# Side-chain swaps in a minibinder for ribosomal protein L7Ae

The starting design is a 70-residue minibinder that lays two helices against a mostly helical face of L7Ae, an RNA-binding ribosomal protein from Bacillota. All structures and binding effects here are computed, not measured.

Target: MPNKKYLSMLGMARRAGKLSMGHDMALKAVMEHKTELVIFASDVSQRLVGEFDVAIEKSKHDVTVSIIPETINDIHRALGYKAGVITVDDINFSRRIKELINQEENEYGNKD

Starting binder: MRERREREREFRREMRELRRYYLRVVRVFREEARRNGEPPEELARDMALLRAFFLAMVRTLREEYERENQ

Binder residues including Val25, Phe29, Leu50 and Met57 cover a hydrophobic patch around the target's Met9 and Met12, while acidic side chains pair with its Lys5 and Arg96. Each variant is compared with the parent sequence, the best design so far. Swapped residues belong to the binder, and the residues they touch belong to the target.

## p.Asp46Leu

Q: Asp46, in helix 2, forms a salt bridge with Arg96. Can leucine replace it?

A: Predicted binding is greatly reduced, and no reliable pose emerges. Leucine probably leaves the arginine's charge poorly compensated.

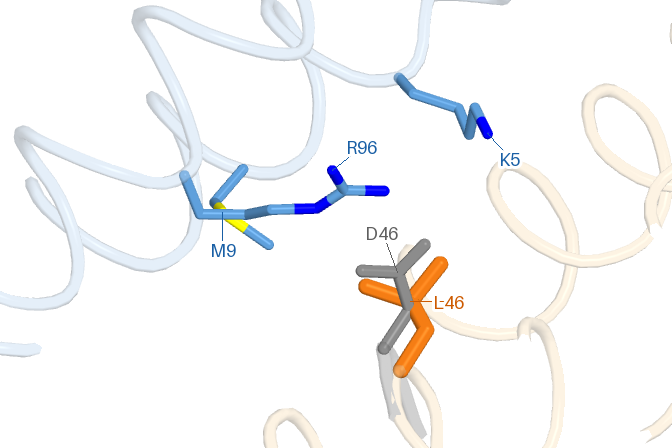
p.Asp46Leu overlaid on the parent's pose near Lys5, Met9 and Arg96, with the old side chain gray, the new one orange and target residues blue. The close-ups each come from a single predicted structure, whose polar contacts are dashed; some don't hold up in repeat predictions, and the text doesn't count them.

## p.Phe29Asp

Q: Phe29, in helix 1, rests against Lys5, Met9 and Leu100. What does aspartate do here?

A: The modelled interaction gets much weaker. Asp29 keeps Lys5 and hydrogen-bonds to Ser8, but leaves Met9 and Leu100, probably sacrificing valuable hydrophobic burial.

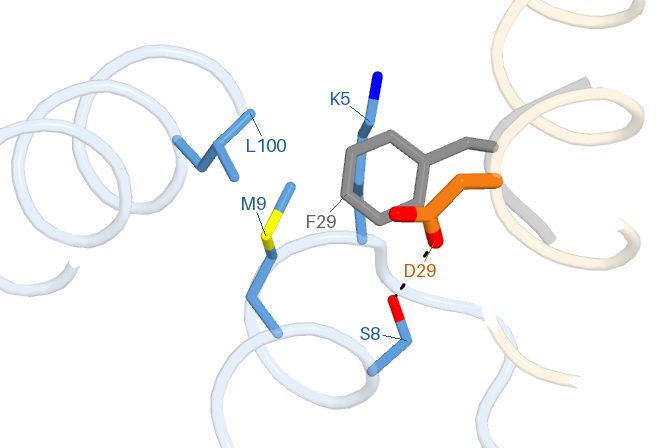
p.Phe29Asp with Lys5, Ser8, Met9 and Leu100.

## p.Phe54Tyr

Q: Phe54, in helix 2, only grazes Met12. Does adding a hydroxyl matter?

A: Predicted binding is improved, and this becomes the parent sequence. Tyr54 also just grazes Met12, so the contacts do not explain the gain.

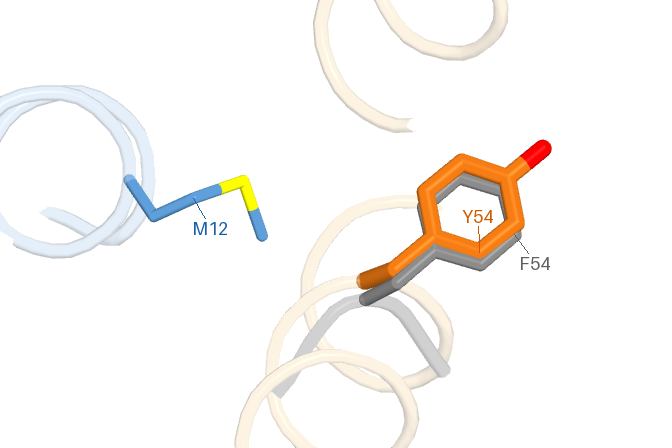
p.Phe54Tyr beside Met12.

## p.Val28Leu + p.Phe53Leu

Q: In this parent, Val28 touches Lys5, while Phe53 meets Ala16, Lys18, Asp90 and Phe93. How do two leucines fare?

A: Together they are expected to help, and both are carried forward. Leu28 touches Asn3, and Leu53 settles against Met12, Ala13 and Phe93. Leucine may fit that hydrophobic patch better than a ring, though neither swap can be credited alone.

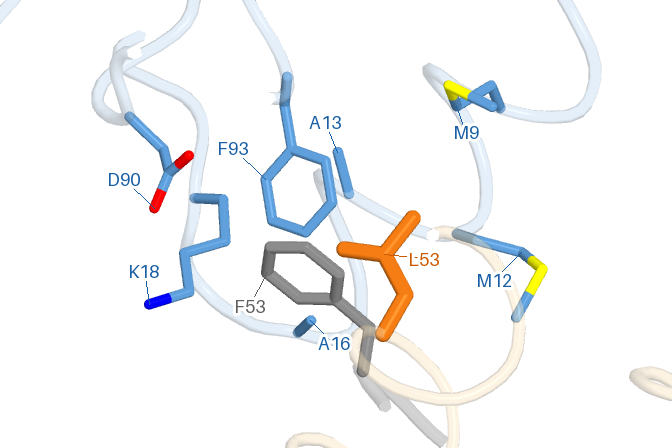
p.Phe53Leu among Met12, Ala13, Ala16, Lys18, Asp90 and Phe93.

## p.Glu38Gln

Q: Glu38, in the connecting loop, forms a salt bridge with Lys5. What if its charge is removed?

A: Predicted binding is essentially unchanged, so the parent stays. Gln38 merely brushes Lys5 and Arg96, suggesting that the bridge contributes little.

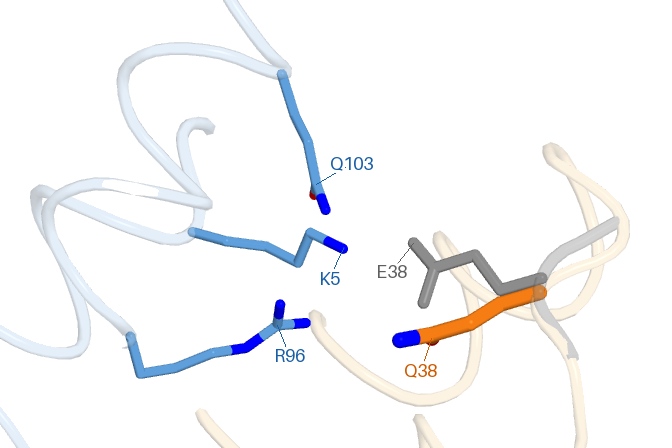
p.Glu38Gln near Lys5, Arg96 and Gln103.

## p.Tyr22Phe + p.Arg45Ile

Q: Tyr22 leans on Met12, and Arg45 pairs with Glu99 near the like-charged Arg96. What follows from making both nonpolar?

A: The modelled interaction holds about level, and neither swap is kept. Phe22 retains Met12, while Ile45 hardly reaches Arg96. Lost attraction and relieved repulsion may cancel.

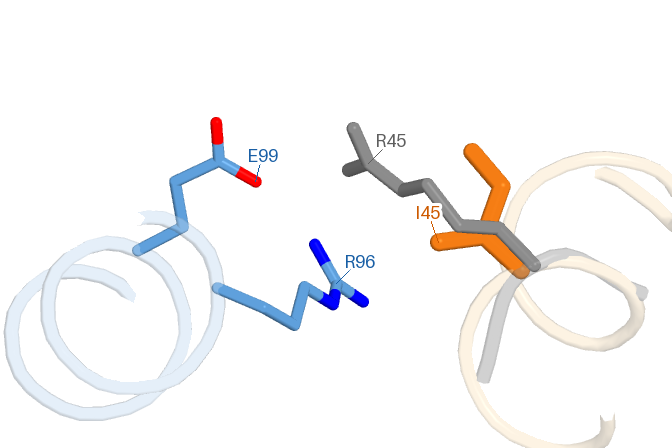
p.Arg45Ile beside Arg96 and Glu99.

## p.Asp46Gln

Q: Can polar, neutral glutamine stand in for Asp46 opposite Arg96?

A: It is expected to hurt badly, and the pose becomes uncertain. Alongside the leucine result, this points to a need for negative charge.

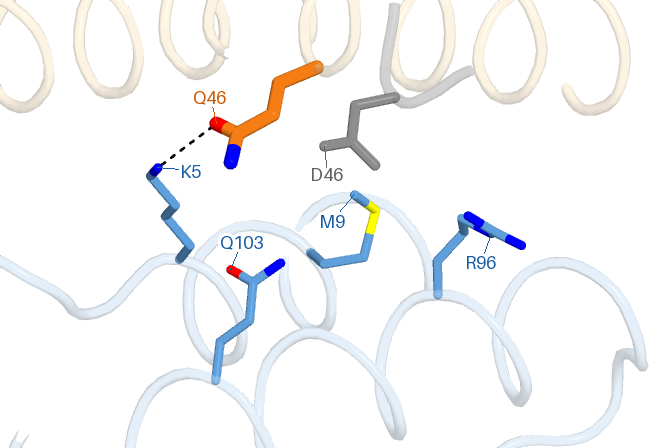
p.Asp46Gln near Lys5, Met9, Arg96 and Gln103.

## p.Tyr21Glu + p.Leu53Ala

Q: Tyr21 lies against Met12 and Arg15 and hydrogen-bonds to the Met12 backbone. Leu53 contacts Met12, Ala13 and Phe93. What happens when both shrink?

A: Predicted binding is sharply reduced. Glu21 keeps only Arg15, and Ala53 loses Ala13. Either swap could leave the hydrophobic patch too thinly covered.

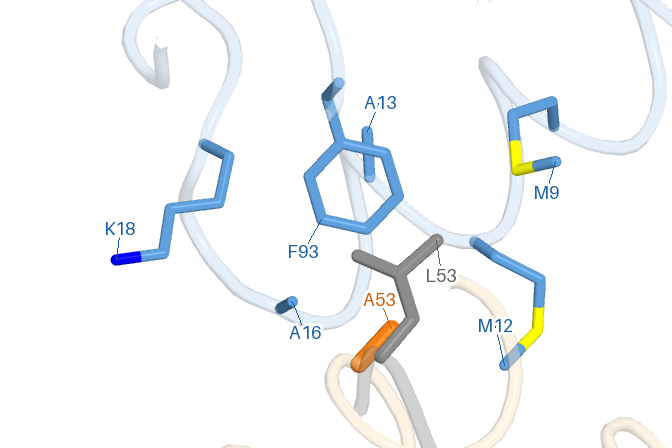
p.Leu53Ala with Met12, Ala13 and Phe93.

## p.Leu49Ile + p.Leu53Phe

Q: Leu49 sits against Phe93 and Arg96, a helical turn from Leu53 on Met12, Ala13 and Phe93. How does reshaping both work out?

A: The modelled interaction weakens greatly. Ile49 loses Phe93, and Phe53 trades Met12 and Ala13 for Asp90. Poorer fit is plausible at either position.

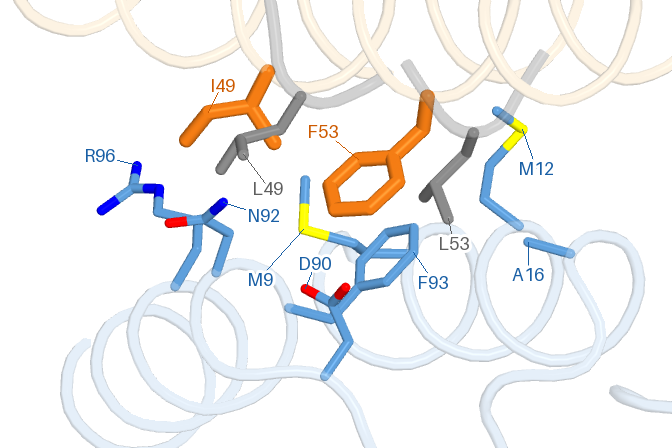
p.Leu53Phe + p.Leu49Ile near Met12, Asp90, Phe93 and Arg96.

## p.Arg45Met

Q: Arg45 is attracted to Glu99 and repelled by Arg96. What does methionine change?

A: Predicted binding stays about the same, and arginine remains. Met45 lies along Arg96 without the salt bridge, again suggesting offsetting effects.

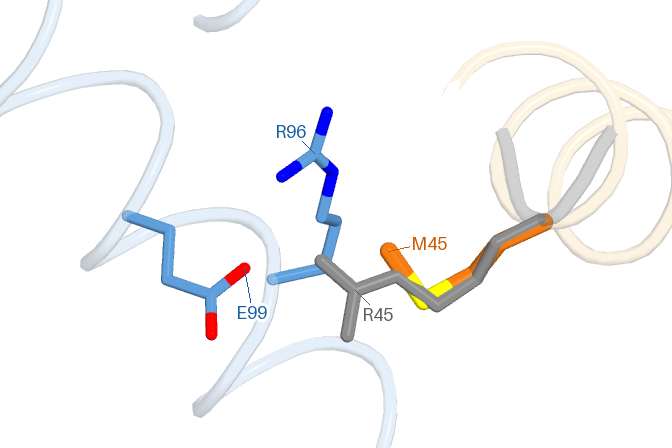
p.Arg45Met beside Arg96 and Glu99.

## p.Tyr21Phe

Q: Tyr21 contacts Met12 and Arg15, with a hydrogen bond to the Met12 backbone. What is its hydroxyl worth?

A: Little, as predicted binding is virtually unchanged, and the parent stands. Phe21 touches Gly11, Met12 and Arg15, so the ring appears to matter more than the hydrogen bond.

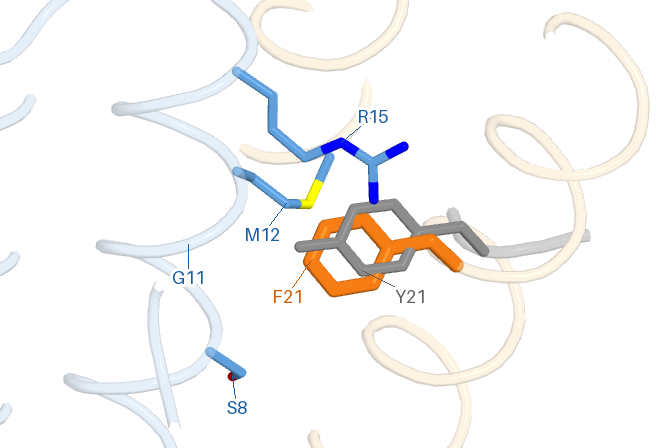
p.Tyr21Phe with Gly11, Met12 and Arg15.

## p.Leu49Lys + p.Met57Val

Q: Leu49 contacts Phe93 and Arg96, and Met57 reaches Arg15 and Ala16. What do lysine and valine bring?

A: The pair is expected to hurt severely, and the model finds no dependable pose. Lysine may repel Arg96, or valine may be too short, but their effects cannot be separated.

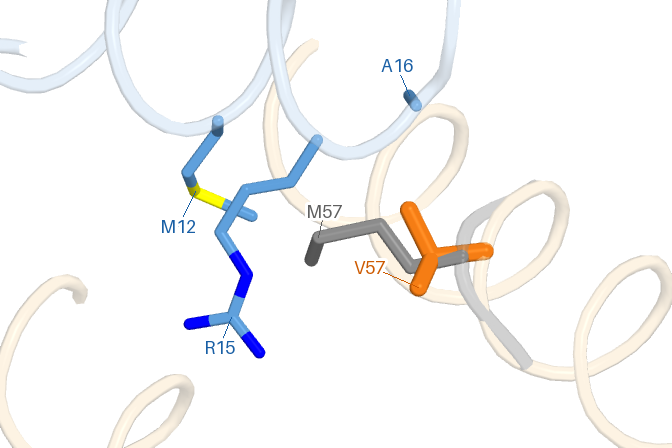
p.Met57Val overlaid on the parent's pose near Met12, Arg15 and Ala16.

## p.Phe29Gln + p.Tyr54Phe

Q: Phe29 covers Lys5, Met9 and Leu100, while Tyr54 skims Met12. What if the first becomes polar and the second reverts?

A: Predicted binding falls steeply. Gln29 hydrogen-bonds to Lys5 and Ser8 but abandons Met9 and Leu100, much as aspartate did. Phe54 still skims Met12, yet undoing that earlier gain may add to the loss.

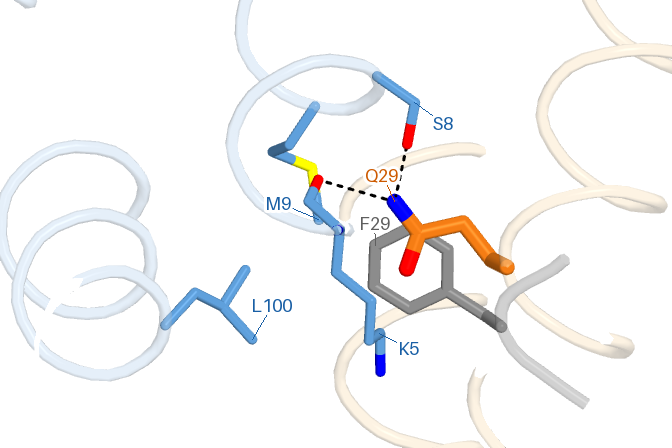
p.Phe29Gln with Lys5, Ser8, Met9 and Leu100.

## p.Glu38Tyr

Q: Can tyrosine take over from Glu38, the loop's partner for Lys5?

A: The modelled interaction becomes far weaker, although Tyr38 hydrogen-bonds to Lys5 and Gln103. Since neutral glutamine was tolerated, the ring's bulk is a likelier cause than the lost charge.

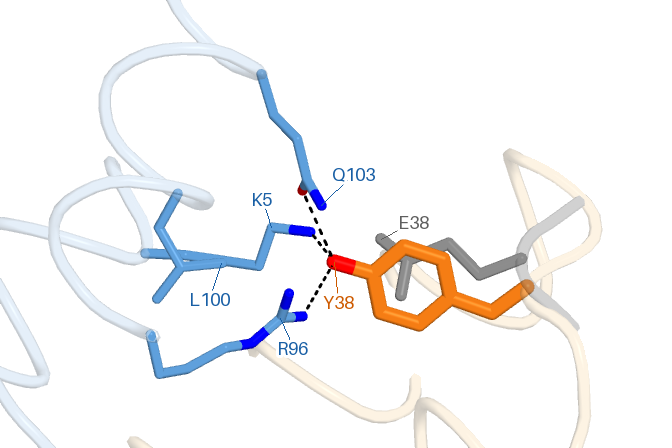
p.Glu38Tyr near Lys5, Arg96, Leu100 and Gln103.

## p.Asn36Asp + p.Leu53Ile

Q: Asn36, in helix 1, hydrogen-bonds to Glu107, and Leu53 meets Met12, Ala13 and Phe93. How do two similarly sized replacements perform?

A: Predicted binding is strongly reduced. Asp36 has no lasting target contact, perhaps because Glu107 repels it, and Ile53 loses Ala13. Either could be responsible.

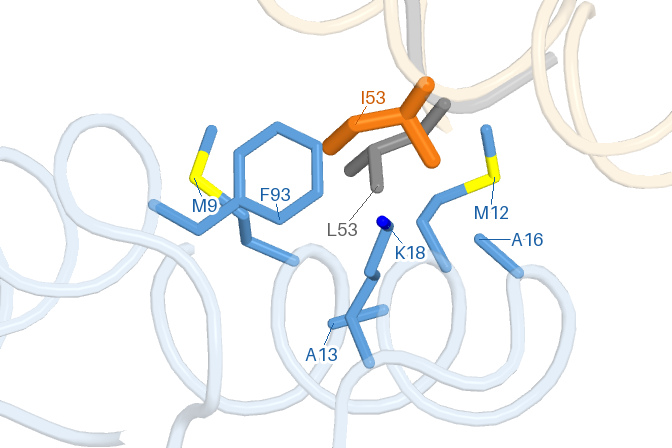
p.Leu53Ile with Met12, Ala13 and Phe93.

## p.Phe29Leu

Q: Can leucine, also hydrophobic, replace Phe29 against Lys5, Met9 and Leu100?

A: The swap is expected to hurt greatly and yields no trustworthy pose. Hydrophobicity alone seems insufficient, and the ring's size and flat shape probably matter.

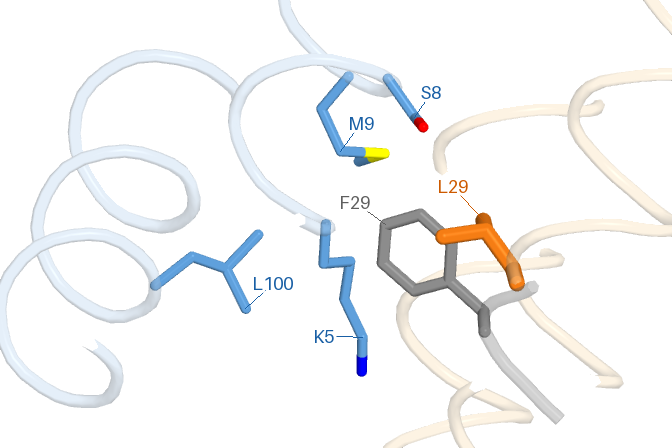
p.Phe29Leu near Lys5, Ser8, Met9 and Leu100.

## p.Asp46Ser + p.Leu53Val

Q: Asp46 pairs with Arg96, and Leu53 touches Met12, Ala13 and Phe93. What comes of smaller residues at both?

A: The modelled interaction is much weaker. Ser46 offers Arg96 a hydrogen bond without a countercharge, and Val53 misses Ala13. Both echo earlier losses, so neither can be singled out.

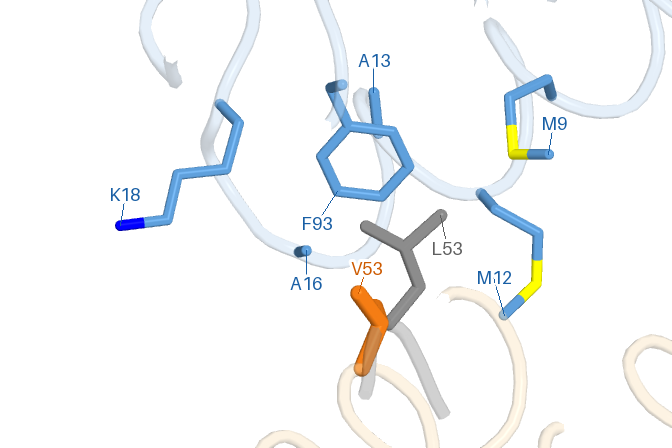
p.Leu53Val with Met12, Ala13 and Phe93.

## p.Ala56Ile

Q: Ala56, in helix 2, scarcely reaches Ala16. What does a larger side chain do?

A: Predicted binding is improved, and the swap is kept. Ile56 rests firmly on Ala16, probably extending the buried hydrophobic surface.

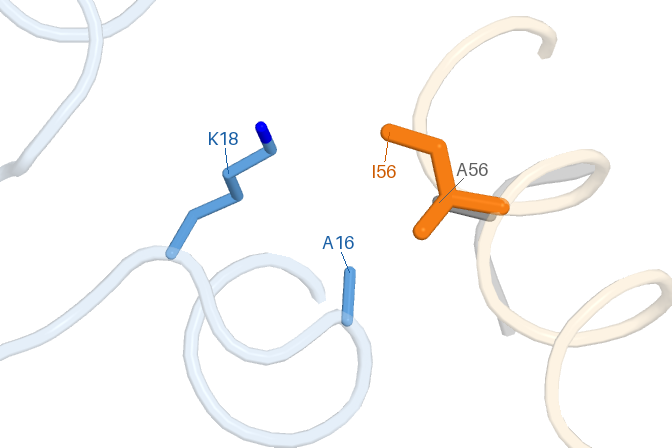
p.Ala56Ile beside Ala16 and Lys18.

## The resulting design

The best design carries p.Val28Leu + p.Phe53Leu + p.Phe54Tyr + p.Ala56Ile. Its predicted binding is far better than the starting design's, and its interface is modelled with confidence.

Final binder: MRERREREREFRREMRELRRYYLRVVRLFREEARRNGEPPEELARDMALLRALYLIMVRTLREEYERENQ

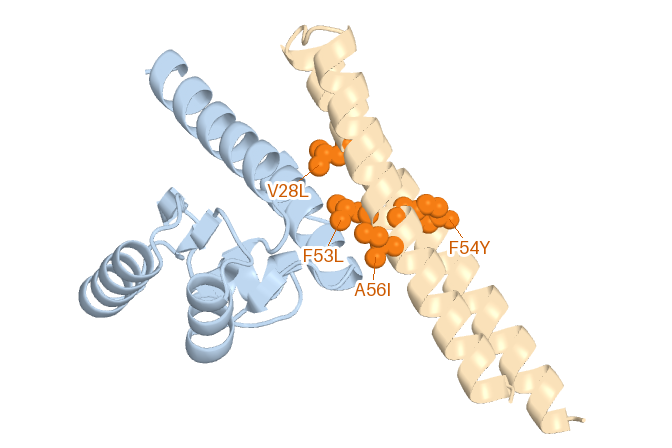
The whole final complex, with the target pale blue, the binder pale orange and side chains that differ from the start as orange spheres.

## What this target wants

The predictions favor close hydrophobic coverage of the target's Met9, Met12, Ala13, Ala16, Phe93 and Leu100, together with a countercharge for its Arg96. On the binder, the clearest preferences are phenylalanine at 29 and aspartate at 46. Leucine at 53 also looks important: only it touches Ala13, and every variant replacing it fares much worse, although each includes a second swap.

Isoleucine at 56 and tyrosine at 54 each improve predicted binding. Position 21 accepts either tyrosine or phenylalanine, 38 accepts glutamate or glutamine, and 45 is tolerant. Leu49 and Met57 are worth retaining, on evidence from paired swaps only.

The predictions disfavor smaller or polar residues at 29, neutral residues at 46, a bulky ring at 38 and, less certainly, positive charge at 49. New hydrogen bonds are not expected to make up for lost hydrophobic fit.